Designing a nanobody against a divalent cation tolerance protein

How do you grip a surface where greasy rings and positive charges sit side by side? That is the problem posed by our target, a divalent cation tolerance protein from Streptosporangiaceae. The site is largely helical, with tyrosine and tryptophan among arginine and lysine, and a binder has to accommodate both kinds of chemistry.

Here is the target: MTTYLQVQTAVKGYRNGTKLAWSITGARLAACVRIVGPVQSVRWEEGRVRQVEEWQLLIQTTAEAFPALEAHITANHPYDTPEIIATPIVTGSAGYLSWIGRKTKRIDTSS

And here is the starting nanobody: EVKLVESGGGLVQPGGSLRLSCAASGRTDAIDWYGWYRQTPGKQRDLVAGITDEGNTFYGDSVKGRFTISRDNTKNTVYLQMNSLKPEDTAVYYCAAIILEEDRYRVYIYWGQGTQVTVSS

Every structure and outcome here is computed, and none is measured. Residues are numbered sequentially along each chain, without an antibody numbering scheme. All edits are in the binder, and we compare each mutant with the template, meaning the best design so far.

1. We begin in CDR1, with Trp33 to Tyr. The starting design cannot be placed reliably on the target, so we don't know what this tryptophan touches. Against the target, the tyrosine form is predicted to perform worse than the template. Its placement is uncertain too, leaving no contacts to explain the drop.

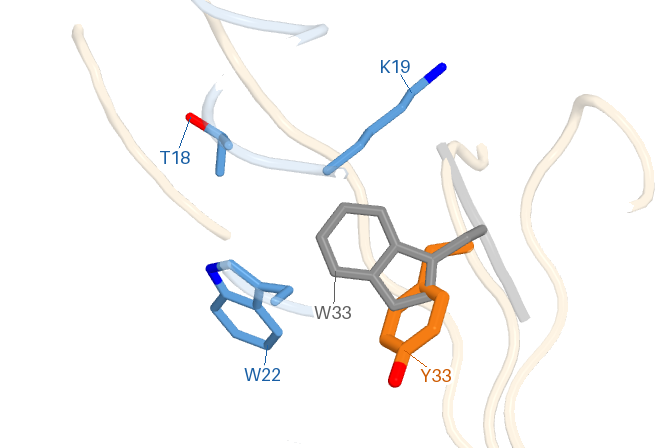
Trp33 to Tyr, with the old side chain in gray, the new one in orange, and target Thr18, Lys19 and Trp22 in blue. In every panel, a dashed line is a polar contact in that particular model; the text follows the consensus of the predictions, so the two can differ.

2. In CDR2, Phe58 to Leu replaces a ring, its partners also unknown, with a branched side chain. Basically, the edit pushes predicted binding downward. No dependable binding geometry emerges, so we can only suspect that the ring matters.

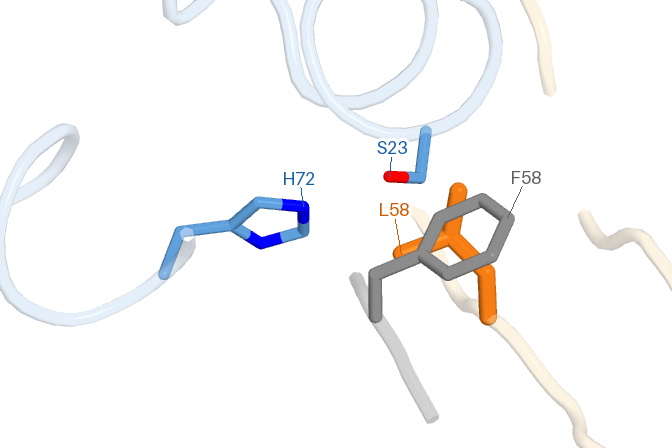
Phe58 to Leu, with target Ser23 and His72.

3. Asn56 to His changes another CDR2 residue with no assigned contacts. Taken alone, this mutant is expected to bind about as tightly as the template. The histidine just grazes target Asn76, perhaps too lightly to count, and we keep the asparagine.

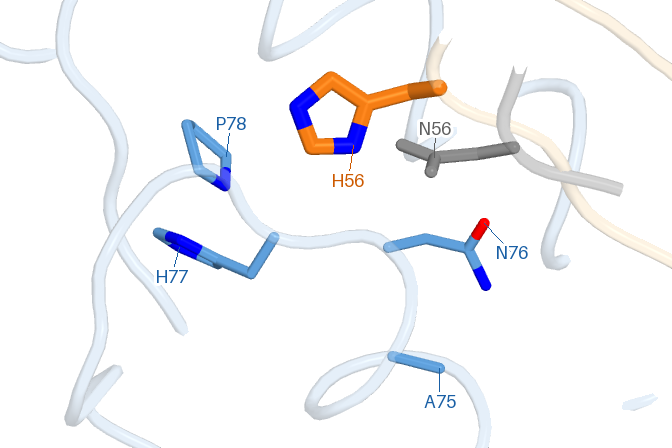
Asn56 to His, with target Ala75, Asn76, His77 and Pro78.

4. Now Trp33 to Pro, with the tryptophan's role still undefined. The proline form performs worse than the template in the prediction. Its position on the target is unresolved. Proline restricts the backbone and removes an amide hydrogen, which might disturb the loop.

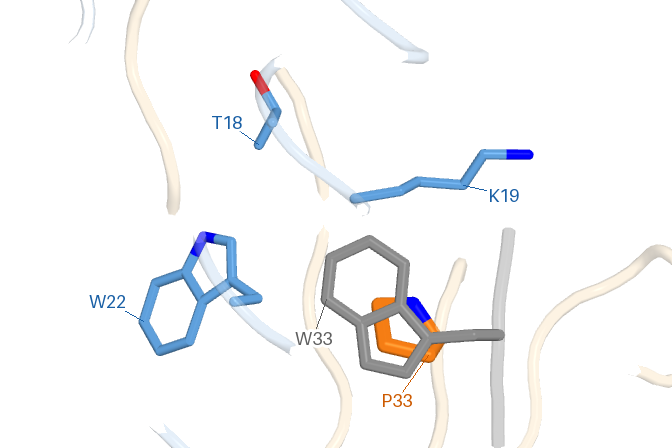
Trp33 to Pro, with target Thr18, Lys19 and Trp22.

5. In CDR3, Leu100 to Ile moves a branch closer to the backbone, at a residue whose contacts are unknown. The edit pushes modelled binding upward, and this mutant becomes the template. We now have a defined interface: Ile100 rests against target Tyr14, Arg15 and Thr18, with a backbone hydrogen bond to that arginine. Since the two side chains are isomers, shape is the likely reason.

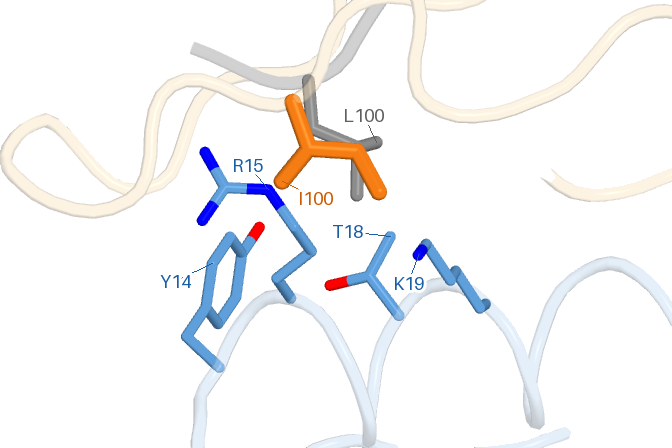
Leu100 to Ile, with target Tyr14, Arg15, Thr18 and Lys19.

6. Asp103 to Glu lengthens a CDR3 acid that has no lasting contact with the target. By prediction, this mutant may well bind as tightly as the template. Glutamate finds no regular partner either, and the charge is unchanged, which probably explains the tie. Asp103 stays.

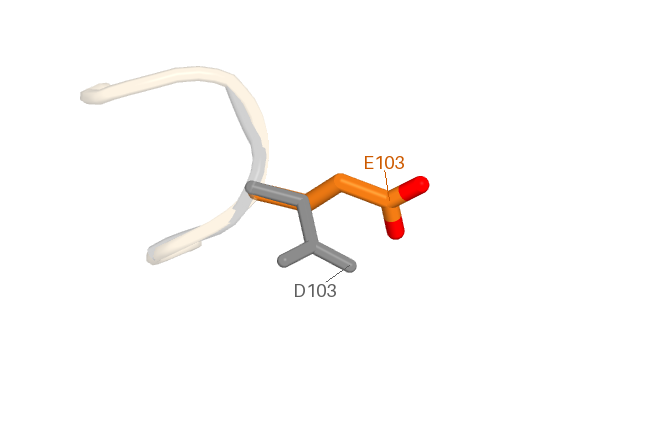
Asp103 to Glu, with no target residue near enough to draw.

7. Ile100 to Tyr puts a ring where isoleucine meets target Tyr14, Arg15 and Thr18. Against the target, the tyrosine form is computed to perform far worse than the template. The binder no longer has a clear docking position, suggesting that the ring fits poorly against this stretch of helix.

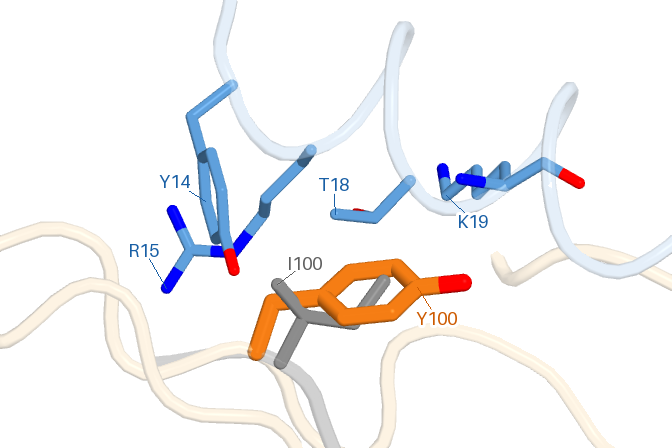
Ile100 to Tyr, with target Tyr14, Arg15, Thr18 and Lys19.

8. Here two edits come together, Asp32 to Trp and Phe58 to Ser. Asp32, in CDR1, lies against target Arg15 and Lys19 and forms a salt bridge with the arginine, while Phe58 touches target Ser23. The pair pushes predicted binding sharply downward. The arrangement of the complex becomes uncertain. Losing the charge, adding bulk or removing the phenyl ring could each contribute, and we can't separate them.

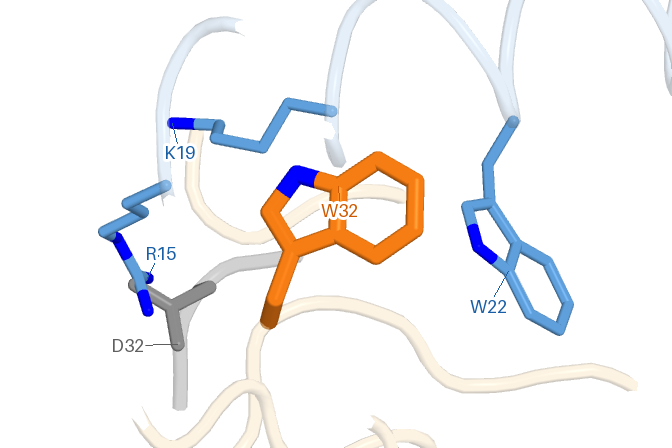
Asp32 to Trp, with target Arg15, Lys19 and Trp22.

9. Next come Ile100 to Trp and Ile109 to Trp, both in CDR3. The first isoleucine contacts target Tyr14, Arg15 and Thr18, and the second leans on target Trp22. This mutant is expected to bind far less tightly than the template. It cannot be positioned with confidence. Crowding is plausible, though either edit could be responsible.

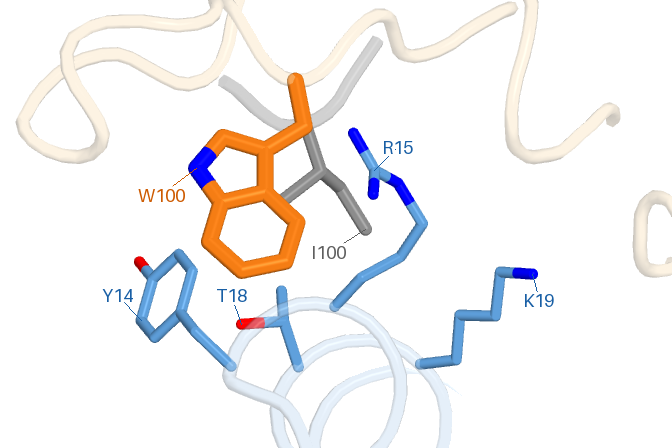
Ile100 to Trp, laid onto the template's pose, with target Tyr14, Arg15, Thr18 and Lys19.

10. Consider Glu102 to Ile. This CDR3 glutamate lies against target Tyr14 and engages target Arg15 through both a salt bridge and a hydrogen bond to its backbone. In the model, the isoleucine form performs far worse than the template. No reliable interface remains, probably because a hydrocarbon side chain can supply neither polar interaction.

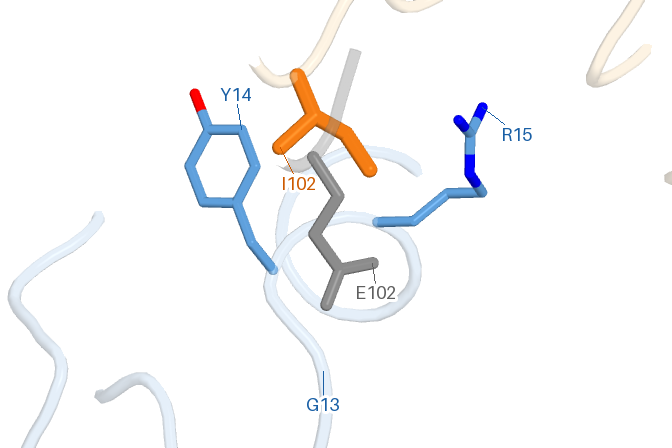
Glu102 to Ile, with target Gly13, Tyr14 and Arg15.

11. Phe58 to Asn swaps the ring resting on target Ser23 for a small amide. Basically, that pushes computed binding downward. The binder's placement becomes doubtful. Leucine also fell short here, so a broad, flat surface may matter more than greasiness alone.

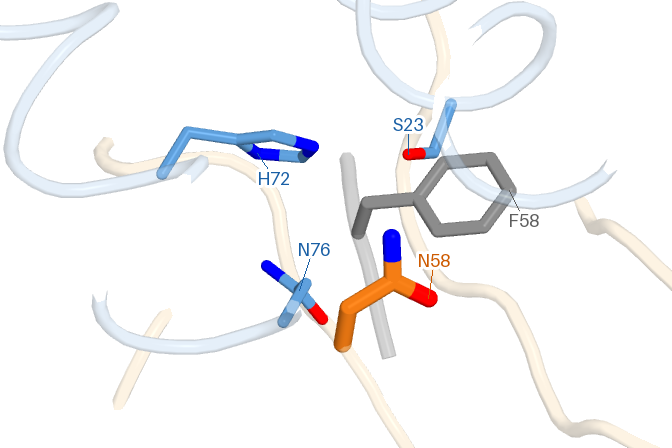
Phe58 to Asn, with target Ser23, His72 and Asn76.

12. Asp29 to Ser removes a CDR1 charge that has no consistent target partner. Taken alone, the serine mutant is predicted to bind about as tightly as the template. Serine makes no persistent contact either. Binder Trp33 picks up a contact with target Lys19, apparently to little effect, and the edit is not carried forward.

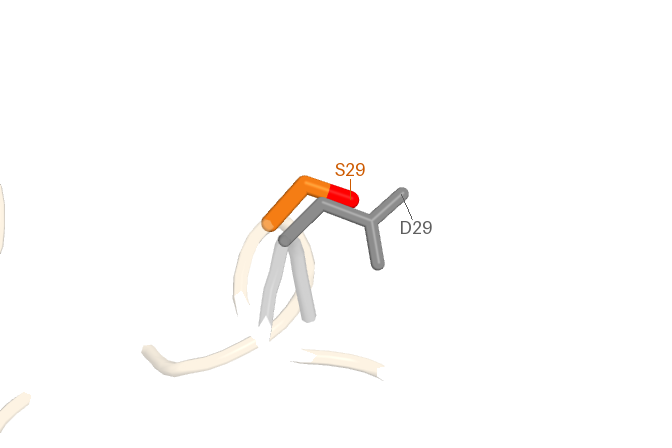
Asp29 to Ser, with no target residue close enough to show.

13. Glu101 to Met changes a CDR3 residue that only brushes target Tyr14. Against the target, the methionine form is modelled as performing worse than the template. Methionine makes the same glancing contact, so the contacts don't explain this result.

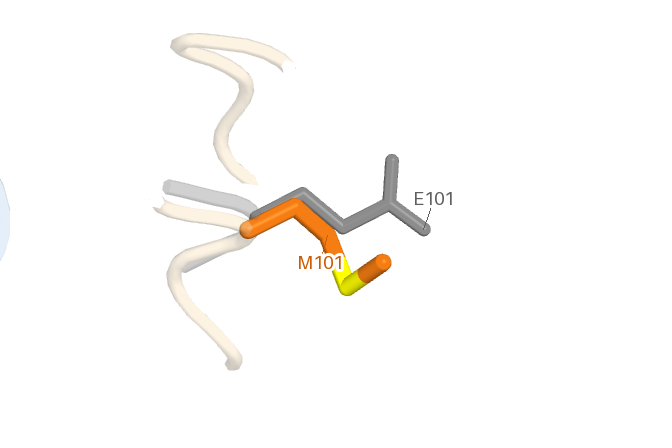
Glu101 to Met, with no target residue within drawing range.

14. Back in CDR1, we pair Ile31 to Val with Trp33 to Ile. Ile31 has no stable target contact, while Trp33 sits against target Trp22. Together, the edits push predicted binding strongly upward, and both enter the template. Val31 still has no regular partner, but Ile33 meets target Lys19 and Trp22. Binder Phe58 now reaches target Trp22 and Gly26, and binder Ile98 also settles against that tryptophan. A smaller residue at 33 may let its neighbours close in, although neither edit is tested alone.

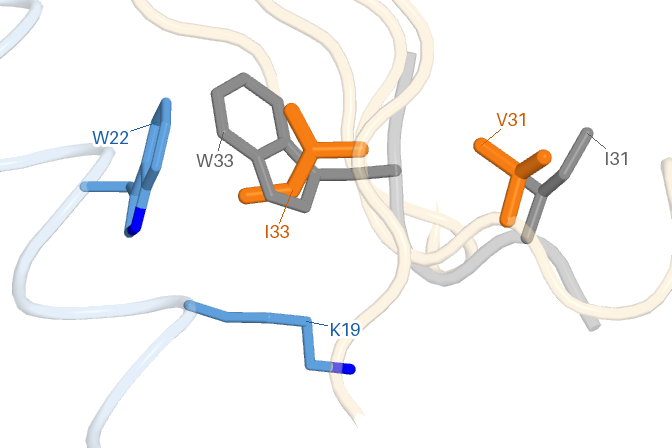
Trp33 to Ile and Ile31 to Val, with target Lys19 and Trp22.

15. We revisit Phe58 to Leu, now that the ring contacts target Trp22, Ser23 and Gly26. This mutant is expected to bind far less tightly than the template. Leucine keeps only the serine contact, and binder Val107 loses touch with target Trp22. A new salt bridge from binder Asp61 to target Lys105 apparently cannot make up for the lost packing.

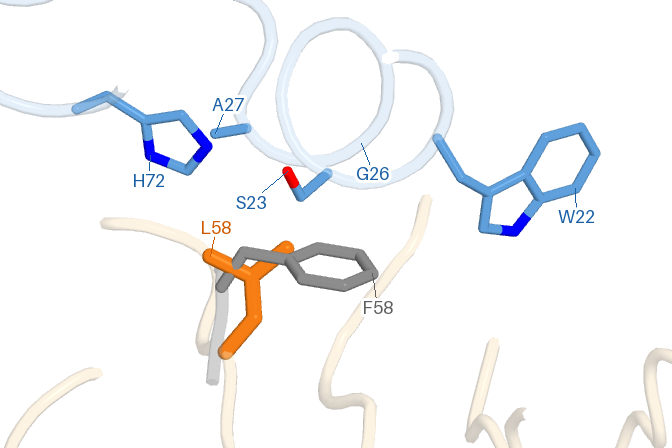
Phe58 to Leu, with target Trp22, Ser23, Gly26, Ala27 and His72.

16. Ile33 to Val takes a single carbon from the side chain touching target Lys19 and Trp22. The valine form is predicted to perform far worse than the template. It still reaches the lysine but misses the tryptophan, and binder Phe58 loses that tryptophan too. Isoleucine's extra reach seems to hold this cluster together.

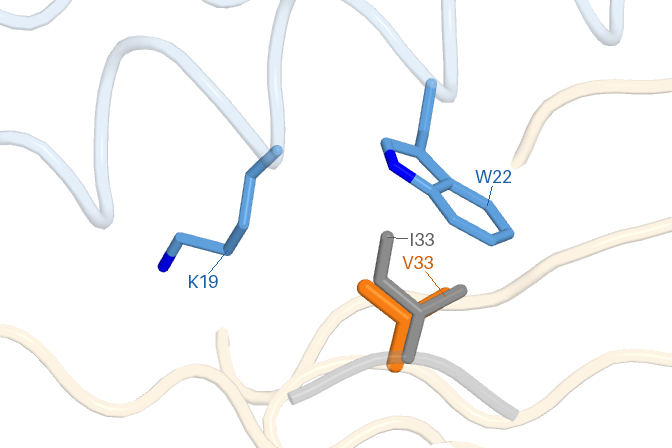
Ile33 to Val, with target Lys19 and Trp22.

17. Ile100 to Glu places an acid where isoleucine now contacts target Tyr14, Arg15, Thr18 and Lys19. The edit pushes modelled binding steeply downward. We lose any trustworthy placement of the binder. Despite the positive charges nearby, this position probably needs close nonpolar packing, and stripping water from a carboxylate is costly.

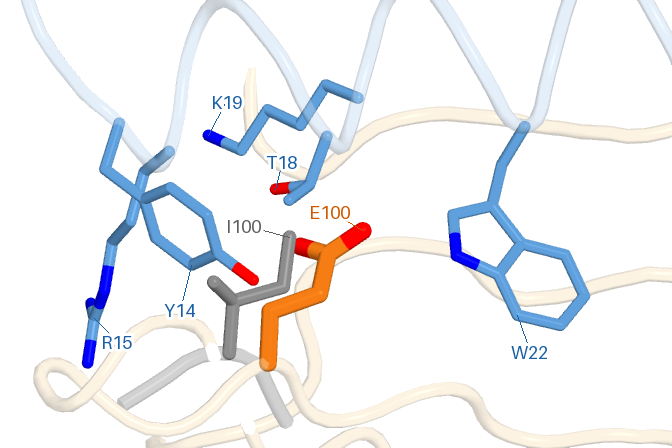
Ile100 to Glu, with target Tyr14, Arg15, Thr18, Lys19 and Trp22.

18. Arg106 to Ser shortens a CDR3 residue that just skims target Tyr14. By prediction, this mutant may well bind more tightly than the template, and it takes over that role. Ser106 makes a backbone hydrogen bond with target Tyr14, and binder Glu102 regains its salt bridge to target Arg15, which the preceding template lacks. Meanwhile, binder Leu47 and Val107 lose their contacts with target Gly26 and Trp22, respectively. Removing a long, positive side chain may help the loop settle beside the target's arginine.

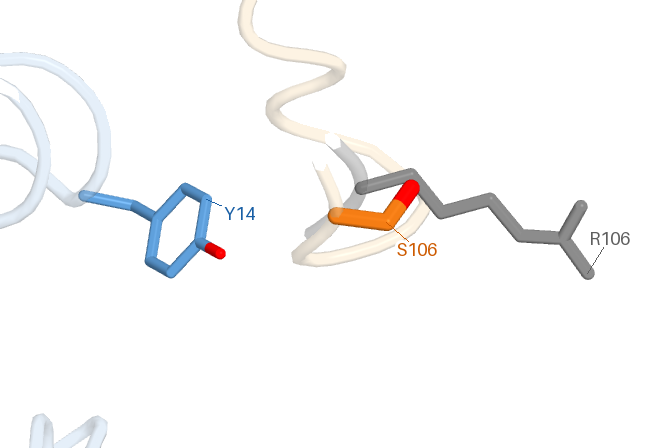
Arg106 to Ser, with target Tyr14.

That mutant is the best overall, with predicted binding far better than the start's. It carries Ile31 to Val, Trp33 to Ile, Leu100 to Ile and Arg106 to Ser.

Here is its sequence: EVKLVESGGGLVQPGGSLRLSCAASGRTDAVDIYGWYRQTPGKQRDLVAGITDEGNTFYGDSVKGRFTISRDNTKNTVYLQMNSLKPEDTAVYYCAAIIIEEDRYSVYIYWGQGTQVTVSS

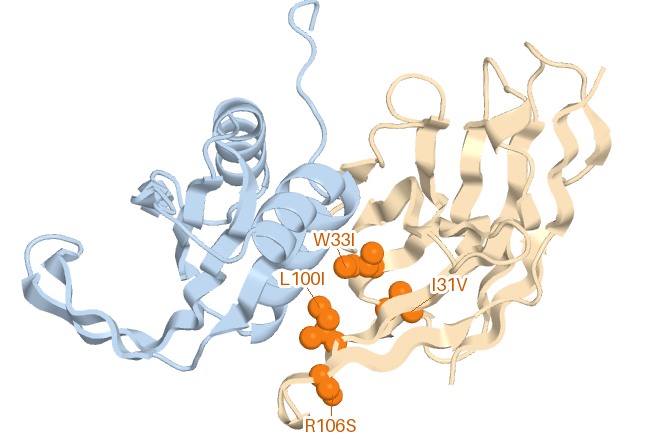
The whole final complex, with the target in pale blue, the binder in pale orange, and side chains that differ from the start as orange spheres.

So what does this target want? First, the predictions favor closely fitted nonpolar side chains. Binder Ile33, Phe58 and Ile98 gather around target Trp22, while binder Ile100 lies against target Tyr14, Arg15 and Thr18. Of the residues tried, they prefer isoleucine at 33 and 100 and phenylalanine at 58.

Second, they favor acids facing the target's positive charges. Binder Asp32 and Glu102 pair with target Arg15, and binder Asp53 and Glu54 with target Lys19, although only Glu102 is tested alone. They also prefer serine to arginine at binder position 106, which joins binder Tyr105 in backbone hydrogen bonding with target Tyr14.

Finally, the predictions argue against a ring or an acid at binder position 100, valine, proline or tyrosine at 33, losing the ring at 58, and nonpolar replacements for the glutamates at 101 and 102. Around this helix, even one carbon or the position of a branch can change the predicted binding.